Researcher: The target is a TfoX N-terminal domain-containing protein from Bacillota.

Target sequence: MFSSKKEIDYKRLKKDLINEYGAQMVSFSGVFGFLDMCKVEDASNEQLLELAKKEHFNLKKYMK

Starting nanobody, numbered sequentially: QVQLQESGGGLVQPGGSLRLSCAASGYTARIDMMNWVRQAPGEGREWVSGIFLRSGSPYYADSVKGRFTIARDNVKNTLYLLMDSLKSDDTAVYYCARGTIGYRTGLAYGYWGQGTQVTVSS

Computed backbone of the complex, before any changes:
């Protein structure tokens, strides 16, 4: 039985990170949230994982 | 510098629709993000939606997904927010907000409009 794909759904992770940083932009400081949204938009898959860990995302939710 | 001017607010009934516009001038915004942010009376600001101008990728807060659509007209340099299925909770002043990055400094700069009032009341 093929148990599961090990790949992360990077498209969905990217969207959720943008949403998280959008919420932070208005809650803390517009500068920090905007900087992080720009990083996510241009991020590689490896960089997305690093940002997700920094923000304490549950990566199991993004397993395909 | 960047100038942002919102319009299209008004009074509507629950379930109604509105289209907000934001005219932007002053920049070629190939790397910028444009955003809608709202603030209800006595409340903090809430990010609603954003779009990256270069990629055209739209993003939405969970509270408005499926009801609001962000779009832009590159020819007119105008940002739109199409709001459908409006609820009383959507009552707020809506601001257009733009972020840009200073390439030499790496700093981000935020620009905000004056706001347009949206009131959803029966």
């Amino acid at each position: 039985m093929f148990s599961s794909k090990k790949e992360i759904d990077y498209k969905r992770l990217k969207k959720d990170l943008i949403n998280e940083y959008g919420a932070q932009m208005v809650s803390f400081s517009g500068v920090f949230g905007f900087l992080d949204m720009c990083k996510v938009e241009d991020a590689s898959n490896e960089q997305l994982l690093e940002l997700a860990k920094k923000e304490h995302f549950n990566l199991k939710k993004y397993m395909k | 510098q960047v100038q942002l001017q919102e319009s299209g607010g008004g009074l509507v009934q629950p379930g109604g629709s509105l289209r907000l516009s934001c005219a932007a001038s002053g920049y070629t915004a190939r790397i910028d993000m444009m955003n809608w942010v709202r603030q209800a009376p006595g409340e903090g600001r809430e990010w609603v939606s954003g779009i990256f101008l270069r990629s055209g990728s739209p993003y939405y807060a969970d509270s408005v997904k499926g009801r609001f659509t962000i779009a832009r007209d590159n020819v007119k340099n105008t940002l739109y927010l199409l709001m459908d299925s409006l609820k009383s909770d959507d009552t707020a002043v809506y601001y257009c907000a733009r972020g840009t990055i200073g390439y030499r400094t790496g700093l981000a700069y935020g620009y905000w409009g004056q706001g347009t009032q949206v009131t959803v009341s029966s």

Modeller: Every structure, gain, loss or lack of change described here is a computed estimate, not a measurement.

Researcher: What do F52K and Y59L in the binder's CDR2 do?

Modeller: Predicted binding is reduced. F52 originally rests against target M37, C38 and E41, while Y59 meets target K15 and I18 and hydrogen-bonds to E41. The candidate cannot be placed reliably, so blaming the lost rings is an inference.

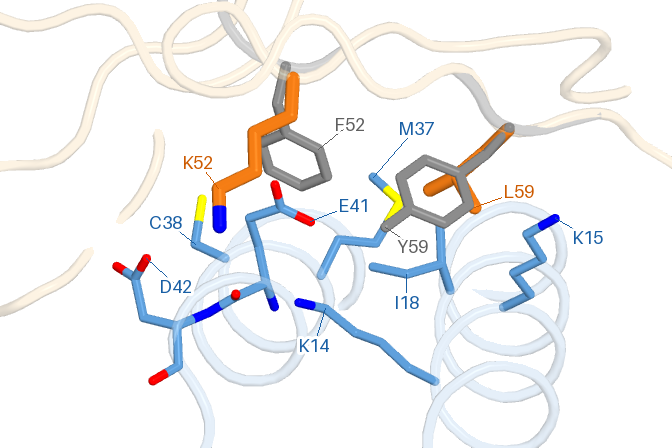
F52K and Y59L overlaid on the earlier pose near target I18, M37 and E41, with old side chains gray, new ones orange and target residues blue. Only one of the repeated predictions is pictured each time, with dashes for its possible hydrogen bonds; the text counts only contacts that most of the models share.

Researcher: And Y59W, with T100F and I101F in CDR3?

Modeller: This ranks lower than the start. Beforehand, I101 lies against target F34 and T100 grazes it. The larger rings may not fit, but their positions are uncertain.

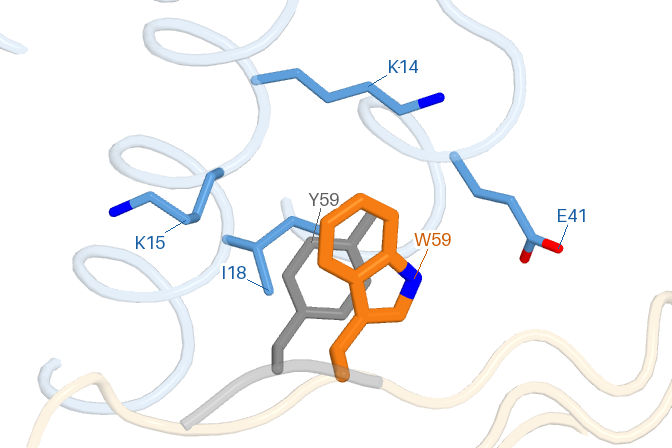
Y59W beside target K15, I18 and E41.

Researcher: What about F52D, S57L and G99I?

Modeller: Predicted affinity falls. S57 initially brushes target E41, and G99 target F34. No dependable pose emerges, though aspartate at 52 could repel E41.

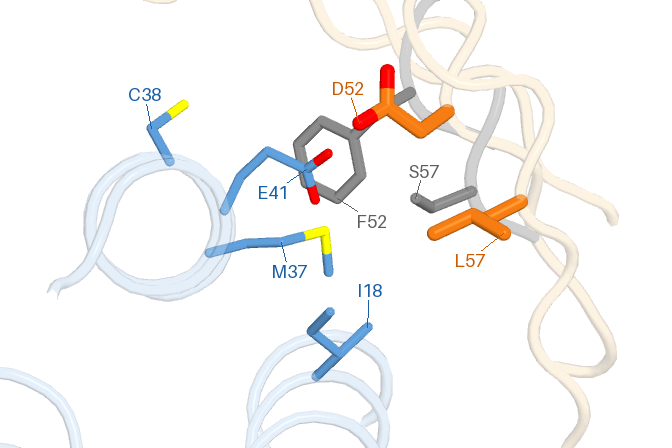
F52D and S57L near target M37, C38 and E41.

Researcher: How does F52E fare with Y59R?

Modeller: It ranks lower, so the start remains the best design so far. Two contacting rings become charged side chains, plausibly sacrificing nonpolar packing, but the modelled complex is too uncertain to tell.

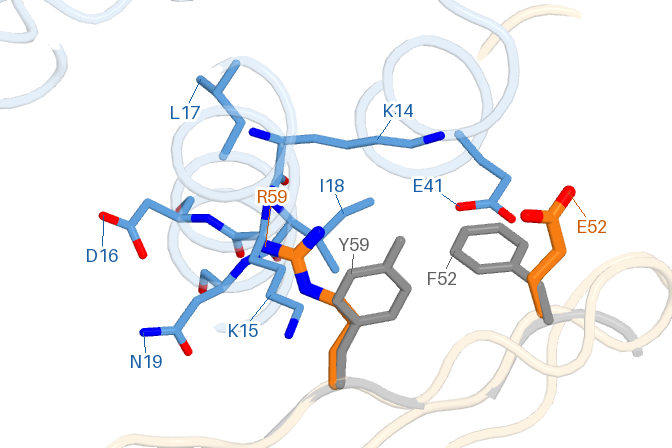
F52E and Y59R overlaid on the earlier pose near target K15, I18 and E41.

Researcher: What happens with G99W and T100I in CDR3?

Modeller: Predicted binding is greatly improved, and both replacements carry forward. Where glycine offers no side chain, W99 spreads across target M25, G30, V31 and F34. Position 100 still only grazes F34. Covering this hydrophobic patch probably outweighs losing Y59's hydrogen bond to target E41, although neither replacement is tested alone.

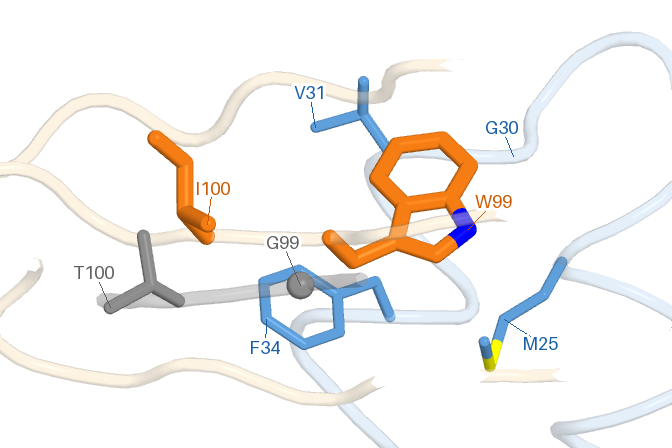
G99W and T100I with target M25, G30, V31 and F34.

Researcher: From there, what about M33L in CDR1 with F52Y?

Modeller: The candidate ranks lower. Both positions stop packing against target M37, although Y52 hydrogen-bonds to the backbone of M37 and C38. Those polar bonds may not repay the lost packing.

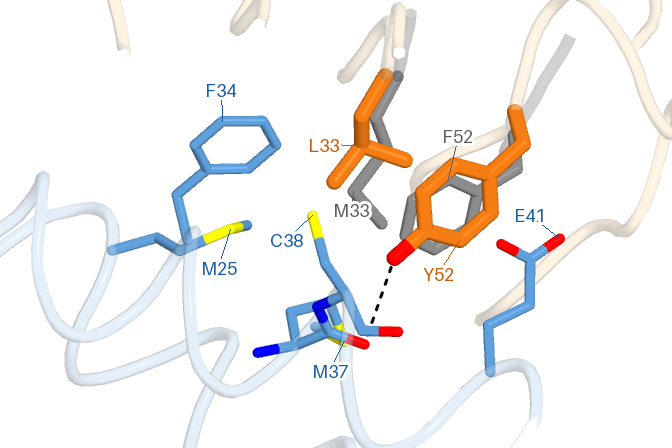
M33L and F52Y near target F34, M37 and C38.

Researcher: And M33L paired with I101Y?

Modeller: Predicted affinity falls. L33 keeps target M25 and F34 but loses M37, while Y101 keeps target F34 and adds L35. The loss at M37 or the bulkier, more polar tyrosine could be responsible.

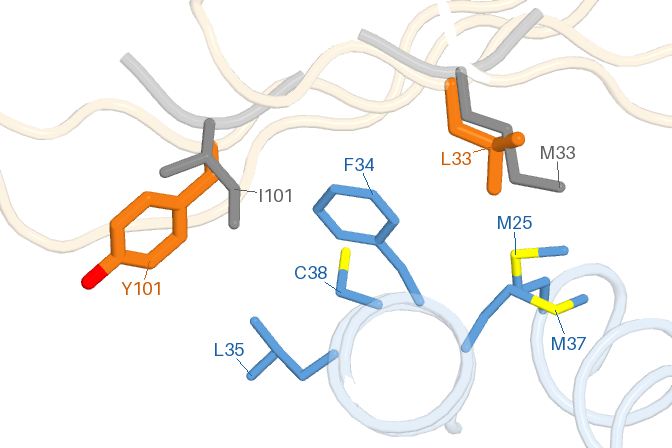
M33L and I101Y near target F34, L35 and M37.

Researcher: What comes of I31V and N35Y in CDR1, plus R54K in CDR2?

Modeller: Predicted affinity rises sharply, making this the best design so far. Y35 settles against target M25, which asparagine only skims, and aromatic rings generally suit methionine. Binder position 31 shifts from target C38 to F34, while 54 makes no lasting contact either way. Framework W47 gains target M25, V26 and a hydrogen bond to N19, though binder D62 loses its bonds to K15 and N19. Y35 is a plausible contributor, but its effect is not isolated.

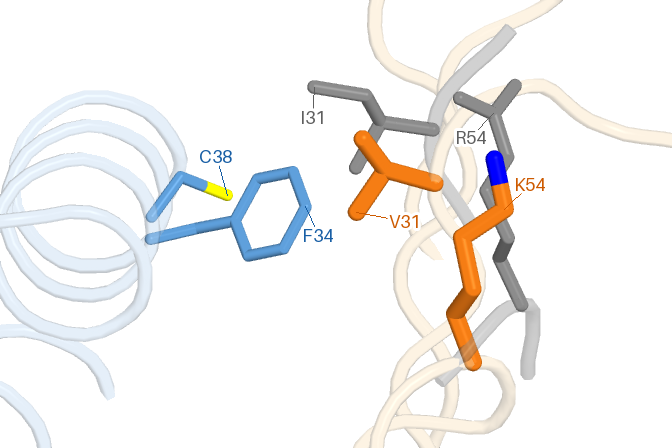
I31V and R54K with target F34 and C38.

Researcher: How do M33I and W99Y compare with that design?

Modeller: They rank far lower. I33 retains target F34 but gives up M25 and M37. Y99 still covers tryptophan's patch and adds a hydrogen bond to target V31's backbone. Branched isoleucine may fit poorly, or the smaller ring may fill the space less well.

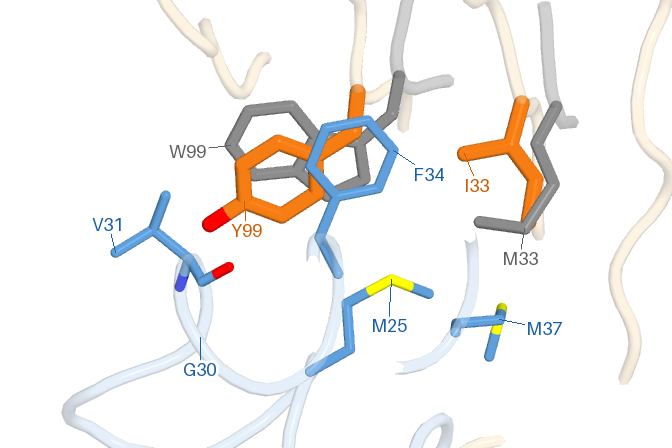
M33I and W99Y near target M25, V31, F34 and M37.

Researcher: What about Y35I, W99E and, also in CDR3, A108V?

Modeller: Predicted binding is greatly reduced. I35 still meets target M25, and V108 gains target V31, but E99 loses that residue. Placing a carboxylate against nonpolar target M25 and F34 is probably costly, since it must shed water.

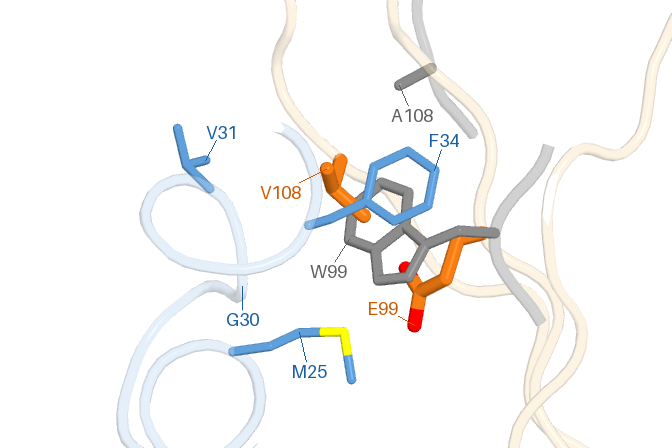
W99E and A108V with target M25, V31 and F34.

Researcher: And M33L with P58T in CDR2?

Modeller: This ranks higher, and both are kept. L33 holds target F34 and M37 while releasing M25, whereas the earlier leucine candidates lose M37. T58 brushes target K15, where proline has no steady contact, and neighbouring S57 gains a hydrogen bond to target E41. Removing proline may let the loop adjust; leucine's own contribution remains unclear.

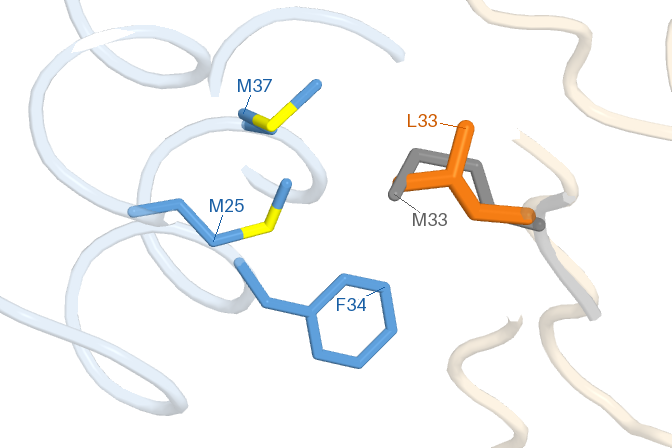
M33L beside target M25, F34 and M37.

Researcher: What follows from Y35N with W99F?

Modeller: A steep fall in predicted affinity. N35 still touches target M25, and F99 trades target V31 for M25 and G30. Elsewhere, L33 loses target M37, Y59 loses target K15, and W47 loses its hydrogen bond to target N19. Shrinking both side chains seems to disturb the wider interface.

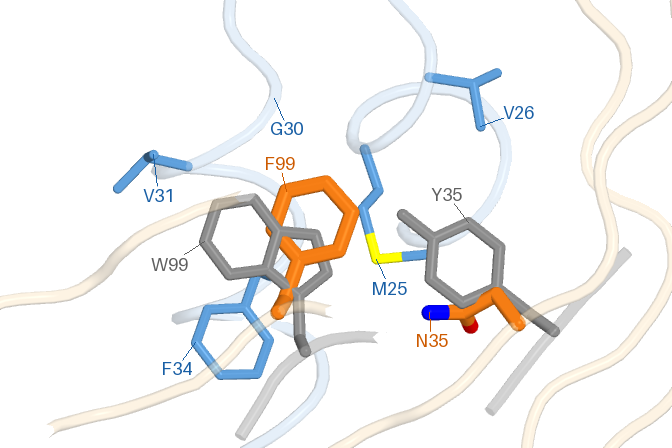
Y35N and W99F near target M25, V31 and F34.

Researcher: And Y35N with W99Y?

Modeller: That also ranks far lower. N35 hardly reaches target M25, while Y99 hydrogen-bonds to its backbone and retains target V31 and F34. The same three contacts disappear elsewhere, and the new bond apparently cannot compensate.

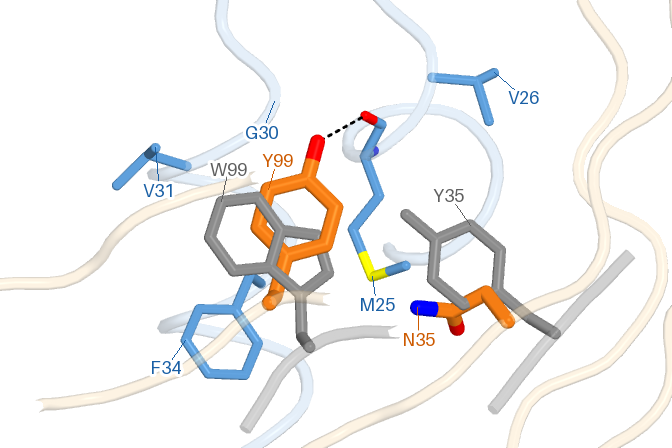
Y35N and W99Y near target M25, G30 and F34.

Researcher: Suppose binder V31I accompanies Y35N and W99Y?

Modeller: Predicted binding is greatly reduced against the best design so far. I31 adds target C38, but N35 again only skims target M25, and W47 loses its bond to target N19. Y99 behaves as before, suggesting that the shared pair is the problem.

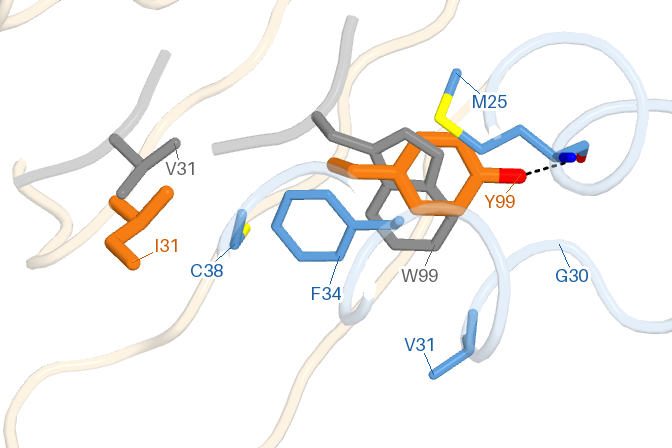
V31I and W99Y with target M25, F34 and C38.

Researcher: What do L33F, S57R and Y59F do?

Modeller: The candidate ranks far lower. F33 keeps leucine's partners. R57 forms a salt bridge with target E41 but approaches the positive target K14. F59 loses target K15 and, lacking a hydroxyl, the hydrogen bond to E41. Repulsion and that missing bond could both contribute.

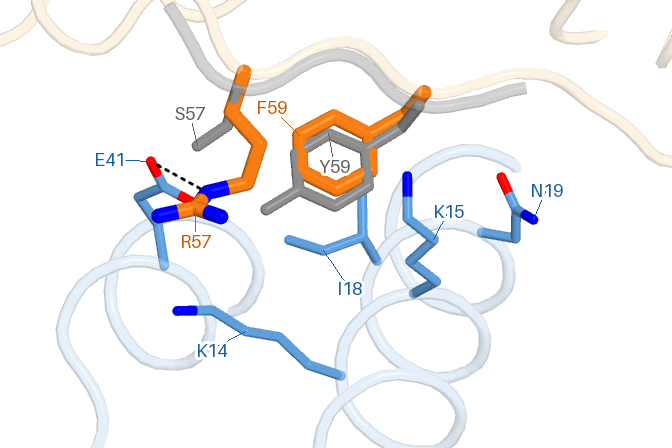
S57R and Y59F near target K14, K15, I18 and E41.

Researcher: How about Y35N and W99F with Y109K in CDR3?

Modeller: Predicted affinity falls sharply. Neither residue at 109 engages the target consistently. N35 meets target M25, F99 loses target V31, and the losses elsewhere match those without Y109K, again implicating the pair.

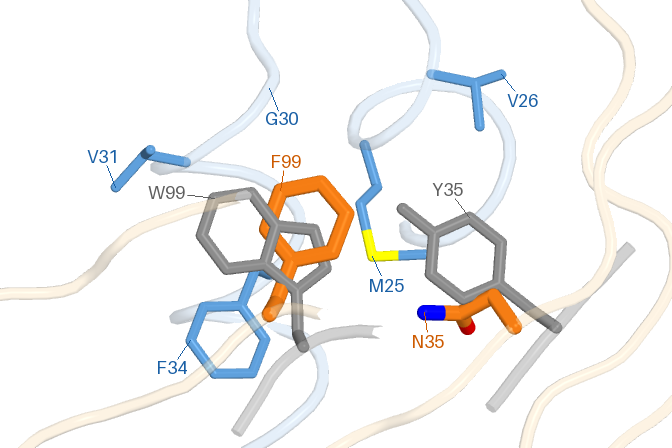
Y35N and W99F with target M25, V26, V31 and F34.

Researcher: And S55Y with Y59F in CDR2?

Modeller: Predicted binding is reduced. Both positions lose hydrogen bonds to target E41. Y55 only grazes it, while F59 still lies against target K15 and I18. That suggests well-placed hydroxyls matter beyond ring packing.

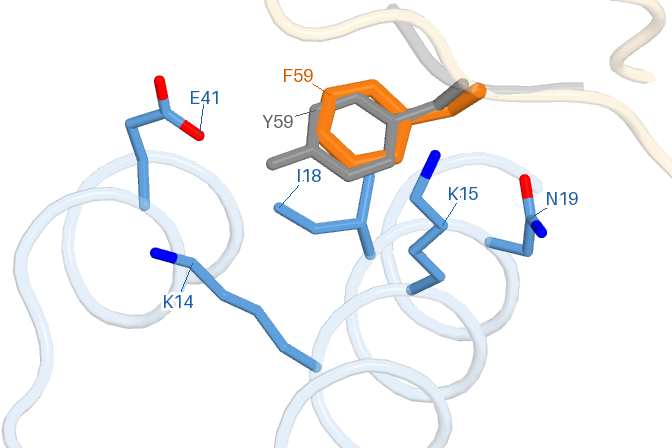
Y59F beside target K15, I18 and E41.

Researcher: Which design is best overall?

Modeller: The one carrying I31V, M33L, N35Y, R54K, P58T, G99W and T100I. It ranks far higher than the start, with a confidently predicted interface.

Its sequence: QVQLQESGGGLVQPGGSLRLSCAASGYTARVDLMYWVRQAPGEGREWVSGIFLKSGSTYYADSVKGRFTIARDNVKNTLYLLMDSLKSDDTAVYYCARWIIGYRTGLAYGYWGQGTQVTVSS

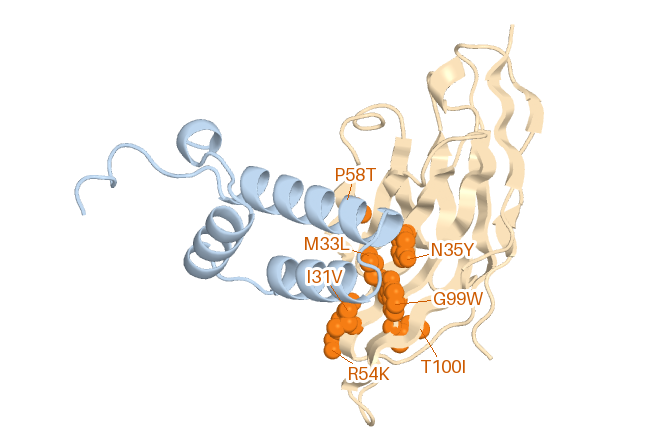
The whole final complex, with the target pale blue, the binder pale orange and side chains differing from the start as orange spheres.

Researcher: What does this target want from a binder?

Modeller: The predictions favor large aromatics over the hydrophobic helical surface formed by target M25, V31 and F34, particularly binder Y35 and W99, although neither is varied alone. Binder V31, L33, I101 and A108 add nonpolar packing around F34, with L33 and F52 covering target M37. In the framework, V37, R45 and W47 meet target V26, and W47 hydrogen-bonds to target N19. Around target E41, the predictions favor hydroxyls from binder S55, S57 and Y59.

Judging from combined replacements, avoid charges at binder positions 52 and 99, smaller side chains at 35 and 99, a positive charge near target K14, and losing the hydrogen bonds to target E41.